Engineer: The target is the quinol monooxygenase YgiN from Celerinatantimonas.

Target sequence: MLLAPNDTIRVIALAHAKEGQRDALKQAFIQIIDKVRQEDGCLGYQFHVDQSDPNQFLMDEIWRDQAALDKHGQTDYFLNLVKTIEPLLAEPLLVRVFSPIY

Starting nanobody, numbered sequentially: QVQLQESGGGLVQAGGSLRLSCAASGRTSSIQRMGWFRQAPGKEREFVATVFEVYNLMVYADFVKGRFTLSRDNAKNMVYLQMNSLKPEDTAVYYCGATDSPRWSVDYRDFDYWGQGTQVTVSS

Predicted structure:
């Protein structure tokens, strides 16, 4: 198992479902996972649920470079995901970007 | 610590076009969202368009649909709003807004930095 190179980009996105909406939110993300993983610049894309809060999800994303991440943001399925999940979220999506340092 | 300055507003006939510019200065590397809002007299400030720096994602209010295009020049810390097919209803002061919050809100109350605004007037 290889560590991501230091010039890759890691994105952590947190999505918190409204009560009663966890399955809808989960399925919206799952529907795009295979397409995202097939993108040329996608080095990792894994969906998680919080062990203590079944309504809290995390997408862990690893991208080759900024161009790959920008291209991902223009795909039809990602744009559709953003629209589909907006009414399902208890709070606005949280998105943080990281660089590996060790 | 971010300063924003709009330009490009003016008077234009219905059906016409304008291009608004927003220049960011100061500690711009922390900006997570930068975009455009508008406010007509007696109305609440209304979201128009924003770029989310992550993914280079451009998001538009429903009323814009195809008429306005957001673009940016990162080397110059500039964001542009190309407004085509303008209608009298588009008459407003247009504000550039920015925030360093990682939360993906388009609510004007969640934006930290504002320019002084530029007037857009669309006549019939």
């Amino acid at each position: 198992m290889l560590l991501a190179p230091n010039d890759t980009i890691r994105v952590i996105a947190l999505a918190h479902a409204k009560e009663g909406q966890r399955d809808a939110l989960k399925q919206a993300f799952i529907q795009i996972i295979d397409k995202v993983r097939q993108e040329d610049g996608c080095l990792g894309y894994q969906f998680h649920v919080d062990q203590s809060d079944p309504n809290q999800f995390l997408m862990d994303e690893i991208w080759r470079d900024q161009a790959a991440l920008d291209k991902h943001g223009q795909t039809d399925y990602f744009l559709n995901l953003v629209k589909t999940i907006e009414p399902l979220l208890a709070e606005p999506l949280l998105v943080r970007v990281f660089s590996p340092i060790y | 610590q971010v300063q924003l300055q709009e330009s490009g507003g003016g008077l234009v006939q219905a059906g016409g076009s304008l291009r608004l510019s927003c220049a960011a200065s100061g500690r711009t590397s922390s900006i997570q969202r930068m975009g455009w809002f508008r406010q007509a007299p007696g109305k609440e400030r209304e979201f128009v368009a924003t770029v989310f720096e992550v993914y280079n994602l451009m998001v538009y209010a429903d009323f814009v649909k195809g008429r306005f295009t957001l673009s940016r020049d990162n080397a110059k810390n500039m964001v542009y709003l190309q407004m085509n097919s303008l209608k009298p209803e588009d008459t407003a002061v247009y504000y550039c807004g920015a925030t360093d919050s990682p939360r993906w809100s388009v609510d004007y109350r969640d934006f930290d930095y504002w320019g002084q605004g530029t007037q857009v007037t669309v006549s019939s």

Analyst: Every structure and outcome here is computed, and none rests on binding measurements.

Engineer: What does Val54Phe + Tyr55Leu + Asn56Lys + Trp104Ile do to the binder?

Analyst: In CDR2, Val54 rests against target Val95 and Val97, Tyr55 hydrogen-bonds to Glu61 amid Leu69, His72, Gly73 and Phe78, and Asn56 meets Asp70 and Gln74. CDR3's Trp104 contacts target Leu93 and Val95. The modelled interface deteriorates sharply. No reliable placement emerges, and the mutations cannot be blamed separately.

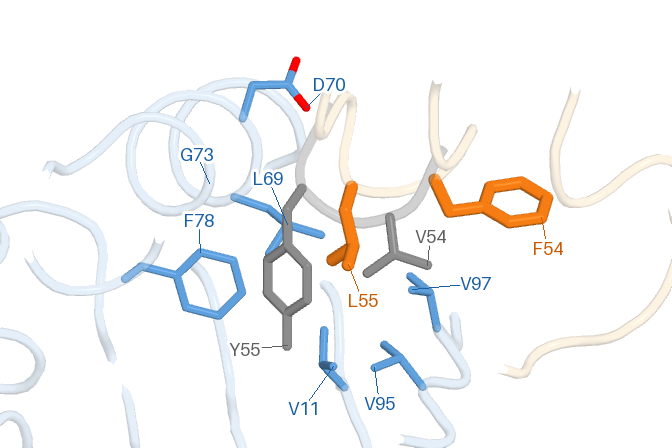
Binder Tyr55Leu and Val54Phe near target Phe78, Val95 and Val97, with old side chains gray, new ones orange and target residues blue. These views use one predicted model apiece and draw its polar contacts as dashes; the description keeps to bonds found in a majority of the models.

Engineer: And Asn56Ser + Val106Thr?

Analyst: Asn56 lies against target Asp70, with a backbone hydrogen bond to Gln74; Val106 has no lasting contact. The pair is predicted to be harmless but no improvement, so the starting design remains the template. Serine keeps the backbone bond and hydrogen-bonds to Asp70, apparently an even trade.

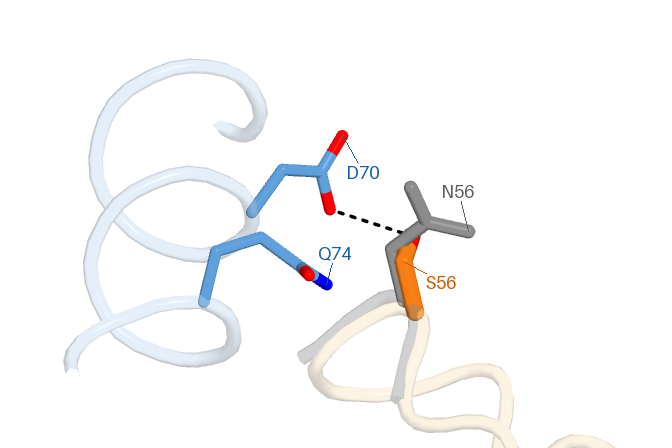
Binder Asn56Ser beside target Asp70 and Gln74.

Engineer: What about Tyr55His + Ser105Ala?

Analyst: Tyr55 reaches target Glu61, and Ser105 touches target Pro92. This variant is predicted to bind far worse and has no dependable pose. Histidine may be too short to span tyrosine's pocket.

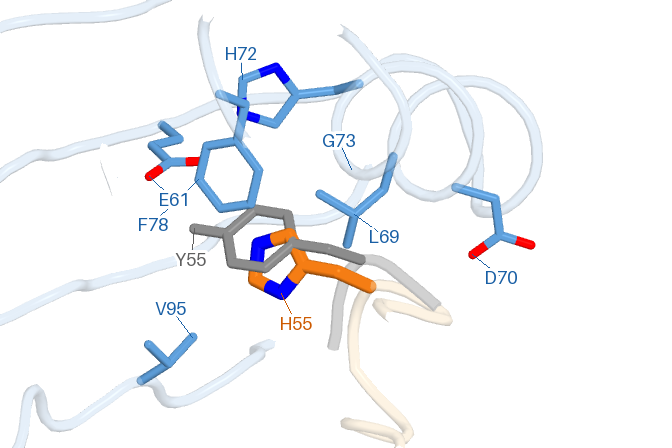
Binder Tyr55His among target Glu61, His72 and Phe78.

Engineer: Tyr55Ser + Pro102His?

Analyst: Besides Tyr55, this replaces Pro102, which contacts target Leu94 and Arg96 and pairs its backbone with Val95. The round is expected to hurt badly, leaving the docking uncertain. Serine probably empties the pocket, while losing proline could loosen CDR3.

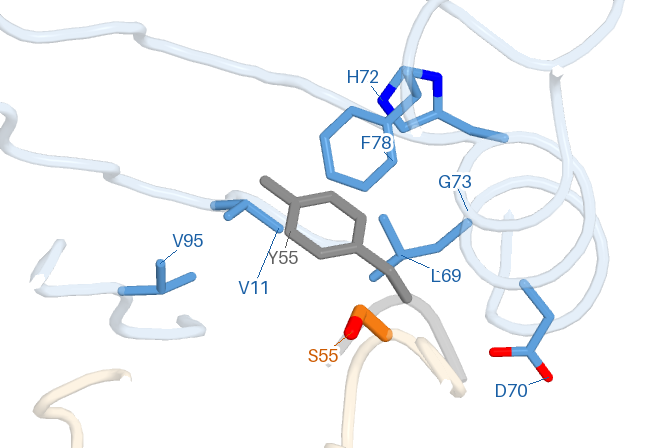
Binder Tyr55Ser, overlaid on the earlier pose, near target Leu69, His72 and Phe78.

Engineer: How does Asn56Arg + Arg103Gln fare?

Analyst: Asn56 borders target Asp70. Arg103 forms a salt bridge with target Glu91, hydrogen-bonds to Pro92's backbone and lies along Leu94. The pair is predicted to destabilize the complex. Arg56 retains the old contacts, but Gln103 only grazes target residues 92 to 94, so lost contact there is the likelier cause.

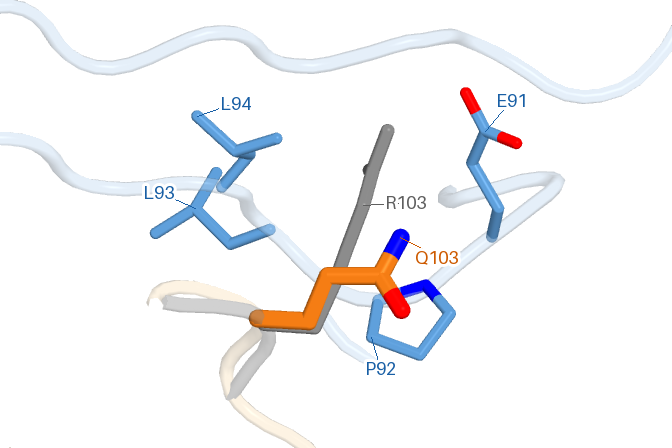
Binder Arg103Gln beside target Glu91, Pro92 and Leu94.

Engineer: Val54Ala + Tyr55Asp?

Analyst: Val54 covers target Val95 and Val97, and Tyr55 bonds to Glu61. Together the mutations are predicted to be very harmful, and no convincing complex forms. Aspartate would bring negative charge toward Glu61 and greasy side chains, a plausible mismatch.

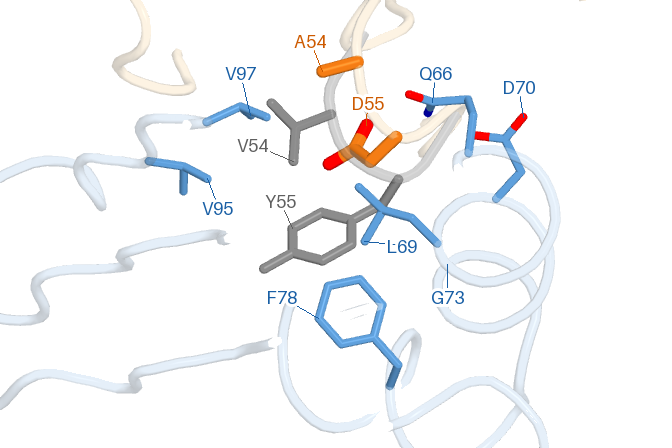
Binder Tyr55Asp and Val54Ala, overlaid on the earlier pose, near target Leu69, Phe78 and Val95.

Engineer: Take Val54Ile + Asn56Tyr + Arg103Lys + Ser105Asp.

Analyst: The original residues meet target Val95, Asp70, Glu91 and Pro92, respectively. Much worse binding is predicted. Ile54, Tyr56 and Asp105 preserve their contacts, but Lys103 loses the salt bridge and most packing, and binder Lys65 approaches target Lys83. Both the loss and the repulsion could contribute.

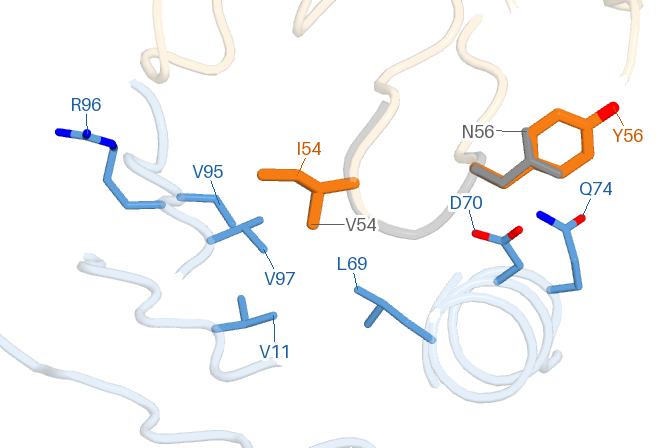
Binder Val54Ile and Asn56Tyr near target Asp70, Gln74, Val95 and Val97.

Engineer: Glu53Arg + Tyr55Gln + Pro102Val + Arg103Val?

Analyst: Glu53 brushes target Gln66, Tyr55 fills its pocket, and Pro102 and Arg103 follow target residues 91 to 96. The modelled interface deteriorates severely, with no trustworthy arrangement. Disturbing both loops at once probably removes too much support.

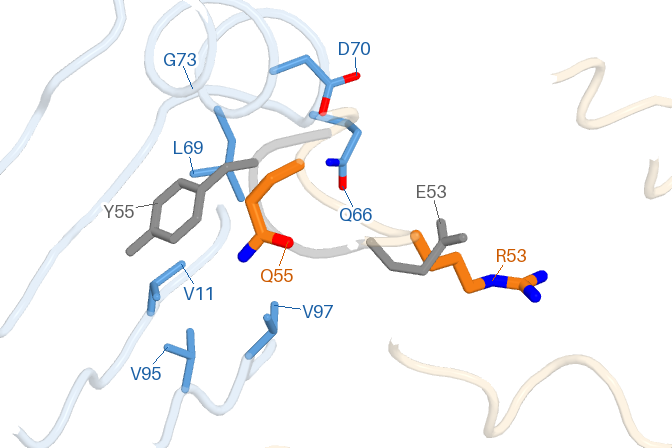
Binder Tyr55Gln and Glu53Arg, overlaid on the earlier pose, near target Gln66 and Leu69.

Engineer: What happens with Tyr55Trp + Asn56His?

Analyst: Tyr55 bonds to target Glu61, and Asn56 adjoins Asp70. This is expected to hurt. His56 hydrogen-bonds to Asp70, and Trp55 contacts Leu69, Gly73, Phe78 and Val95 but misses Glu61 and His72. A large ring seems to preserve docking without replacing tyrosine's hydroxyl.

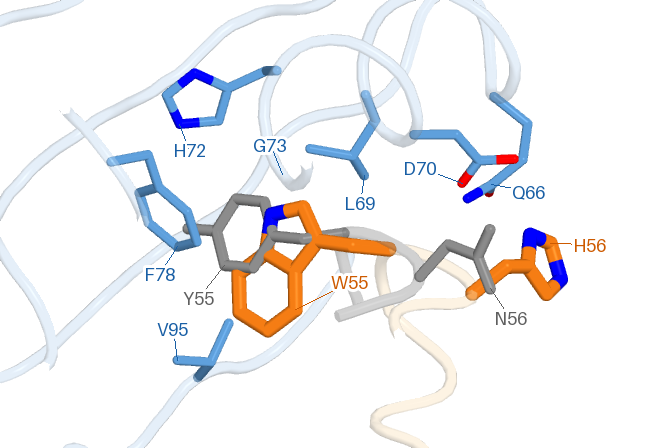
Binder Tyr55Trp and Asn56His near target Asp70, His72 and Phe78.

Engineer: Asn56Val + Ser105Met?

Analyst: Asn56 touches target Asp70 and Gln74, and Ser105 touches Pro92. The prediction is a strongly destabilized complex. Both replacements keep those partners, so the contacts leave the drop unexplained.

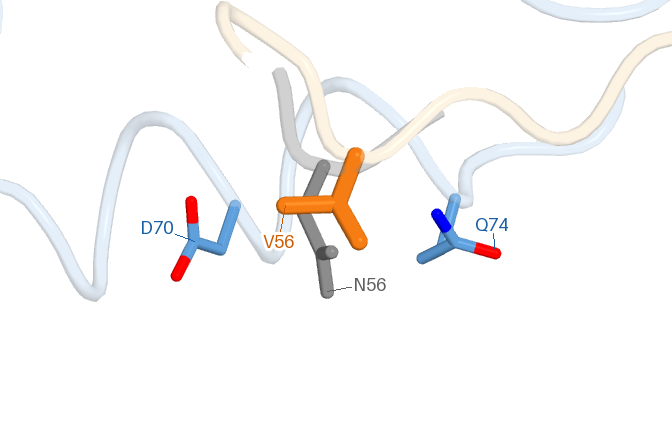
Binder Asn56Val beside target Asp70 and Gln74.

Engineer: How about Arg33Ser + Val54Ala + Asn56Ser + Leu57Ala?

Analyst: CDR1's Arg33 has no stable partner. Val54 meets target Val95 and Val97, Asn56 meets Asp70 and Gln74, and Leu57 skims the helix around Phe78. The modelled interface improves, making this the template. Ala54 keeps Val95, Ser56 hydrogen-bonds to Asp70, Tyr55 gains Val11 and Val95, and Trp104 gains Phe78. Smaller neighbors may let the aromatics settle in, though no mutation earns individual credit.

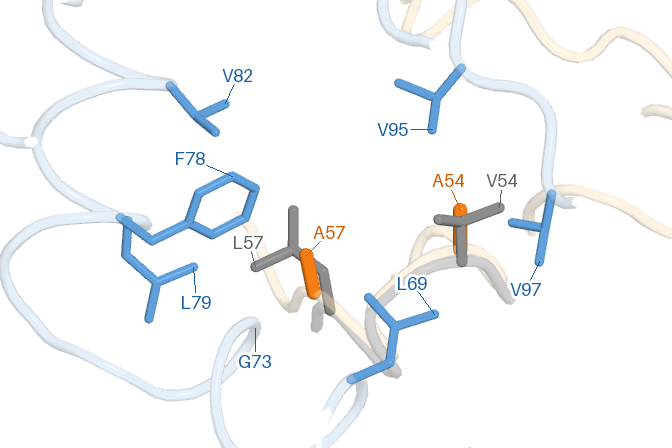
Binder Val54Ala and Leu57Ala near target Phe78, Leu79 and Val95.

Engineer: From there, Ser33Arg + Phe52Tyr + Ser56Asn + Val106Ser?

Analyst: Of these, only Ser56 has a steady partner, target Asp70. The set is predicted to be harmful. Ser106 hydrogen-bonds to target Glu86, but the Asp70 bond disappears, as do contacts from Ala54 to Val95 and Trp104 to Val82. Those losses may outweigh the gain.

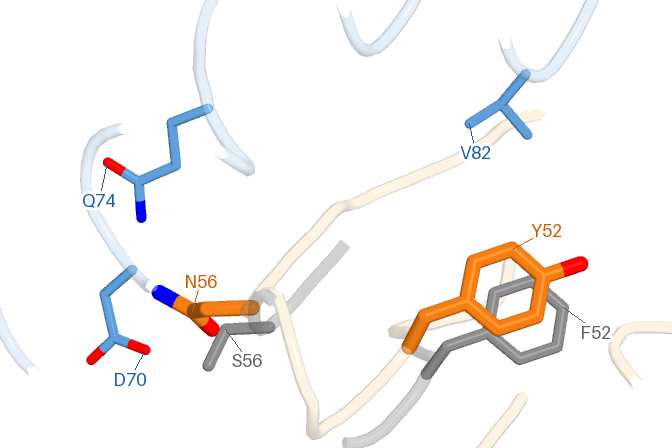
Binder Ser56Asn and Phe52Tyr near target Asp70, Gln74 and Val82.

Engineer: Ser56Asp + Arg103Tyr?

Analyst: Ser56 bonds to target Asp70, and Arg103 to Glu91. Predicted binding is essentially unchanged, and the template stays. Asp56 hydrogen-bonds to Gln74, while Tyr103 lies against Pro92 and Leu94. The salt bridge thus looks dispensable here, perhaps because the ring preserves packing.

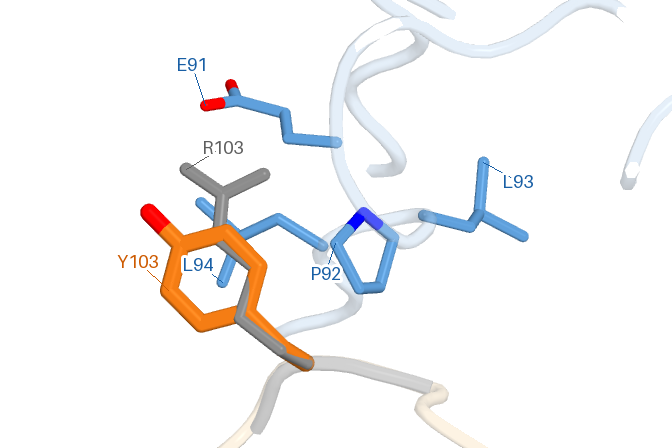
Binder Arg103Tyr beside target Glu91, Pro92 and Leu94.

Engineer: Ser56Trp + Ser105Asn?

Analyst: These serines contact target Asp70 and Pro92, respectively. The variant is predicted to bind worse. Trp56 touches Asp70 without hydrogen-bonding to it, and Asn105 hardly reaches Pro92. Extra bulk may suit these sites poorly.

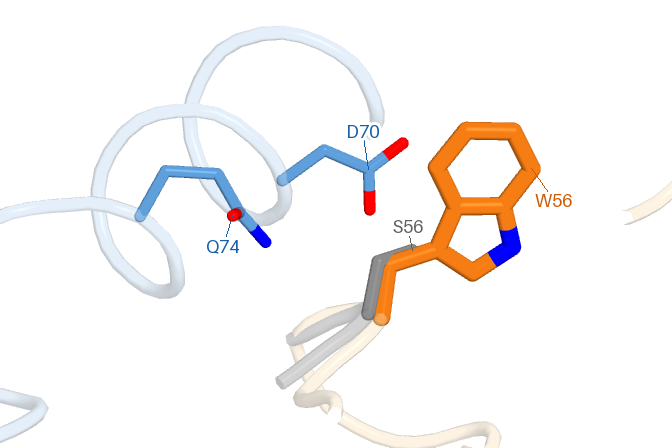
Binder Ser56Trp beside target Asp70 and Gln74.

Engineer: And Ser105Ala + Val106Thr?

Analyst: Ser105 sits against target Pro92, while Val106 lacks a regular partner. The pair is predicted to stabilize the complex and joins the template. Ala105 makes no consistent contact and Thr106 just brushes Glu86. Elsewhere, Phe52 gains target Val95 as Trp104 loses it, so the benefit may be indirect.

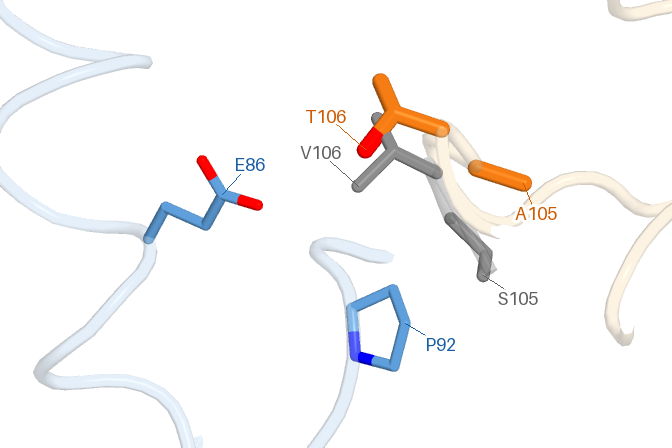
Binder Ser105Ala and Val106Thr near target Pro92 and Glu86.

Engineer: Trp104Tyr + Asp110Asn?

Analyst: Trp104 contacts target Phe78, Val82 and Leu93, pairing with Leu93's backbone; Asp110 grazes Pro92. This is expected to help and is kept. Tyr104 retains the backbone bond and contacts Val95, Phe52 shifts to Val82, and framework Tyr60 makes a backbone hydrogen bond with target Lys83. Asn110 still only grazes Pro92. The smaller ring may allow better seating, though charge removal could also matter.

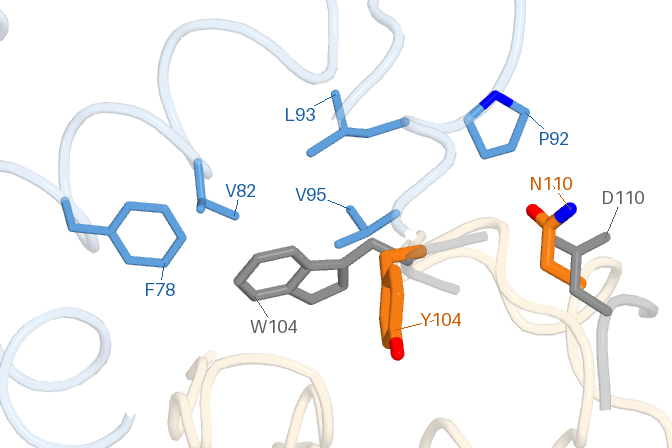
Binder Trp104Tyr and Asp110Asn near target Pro92, Leu93 and Val95.

Engineer: Which design comes out best overall?

Analyst: That last one, predicted with a confident interface to bind far better than the start. It carries Arg33Ser + Val54Ala + Asn56Ser + Leu57Ala + Trp104Tyr + Ser105Ala + Val106Thr + Asp110Asn.

Final sequence: QVQLQESGGGLVQAGGSLRLSCAASGRTSSIQSMGWFRQAPGKEREFVATVFEAYSAMVYADFVKGRFTLSRDNAKNMVYLQMNSLKPEDTAVYYCGATDSPRYATDYRNFDYWGQGTQVTVSS

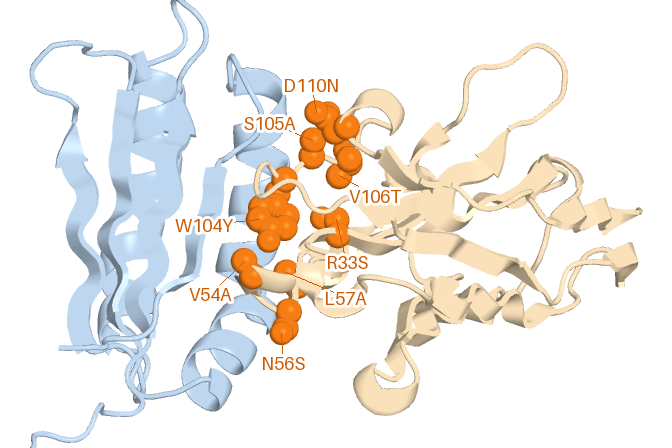
The final complex, with the target pale blue, the binder pale orange and mutated side chains as orange spheres.

Engineer: What does this target want from a binder?

Analyst: The predictions favor Tyr55, its ring in a largely hydrophobic pocket and its hydroxyl available to target Glu61. Around it they favor small residues at binder positions 54, 56 and 57, with Ser56 bonding to target Asp70.

In CDR3, they favor Pro102 and Tyr104 pairing backbones with target Val95 and Leu93, arginine or tyrosine at 103 covering Pro92 and Leu94, and a small residue at 105. In the final model, Thr106 also hydrogen-bonds to target Glu86, and framework Asp62 forms a salt bridge with target Lys83.

They argue against replacing Tyr55, putting glutamine or lysine at 103, or enlarging 56 and 105 with bulky side chains, although each of those changes appears only alongside other mutations.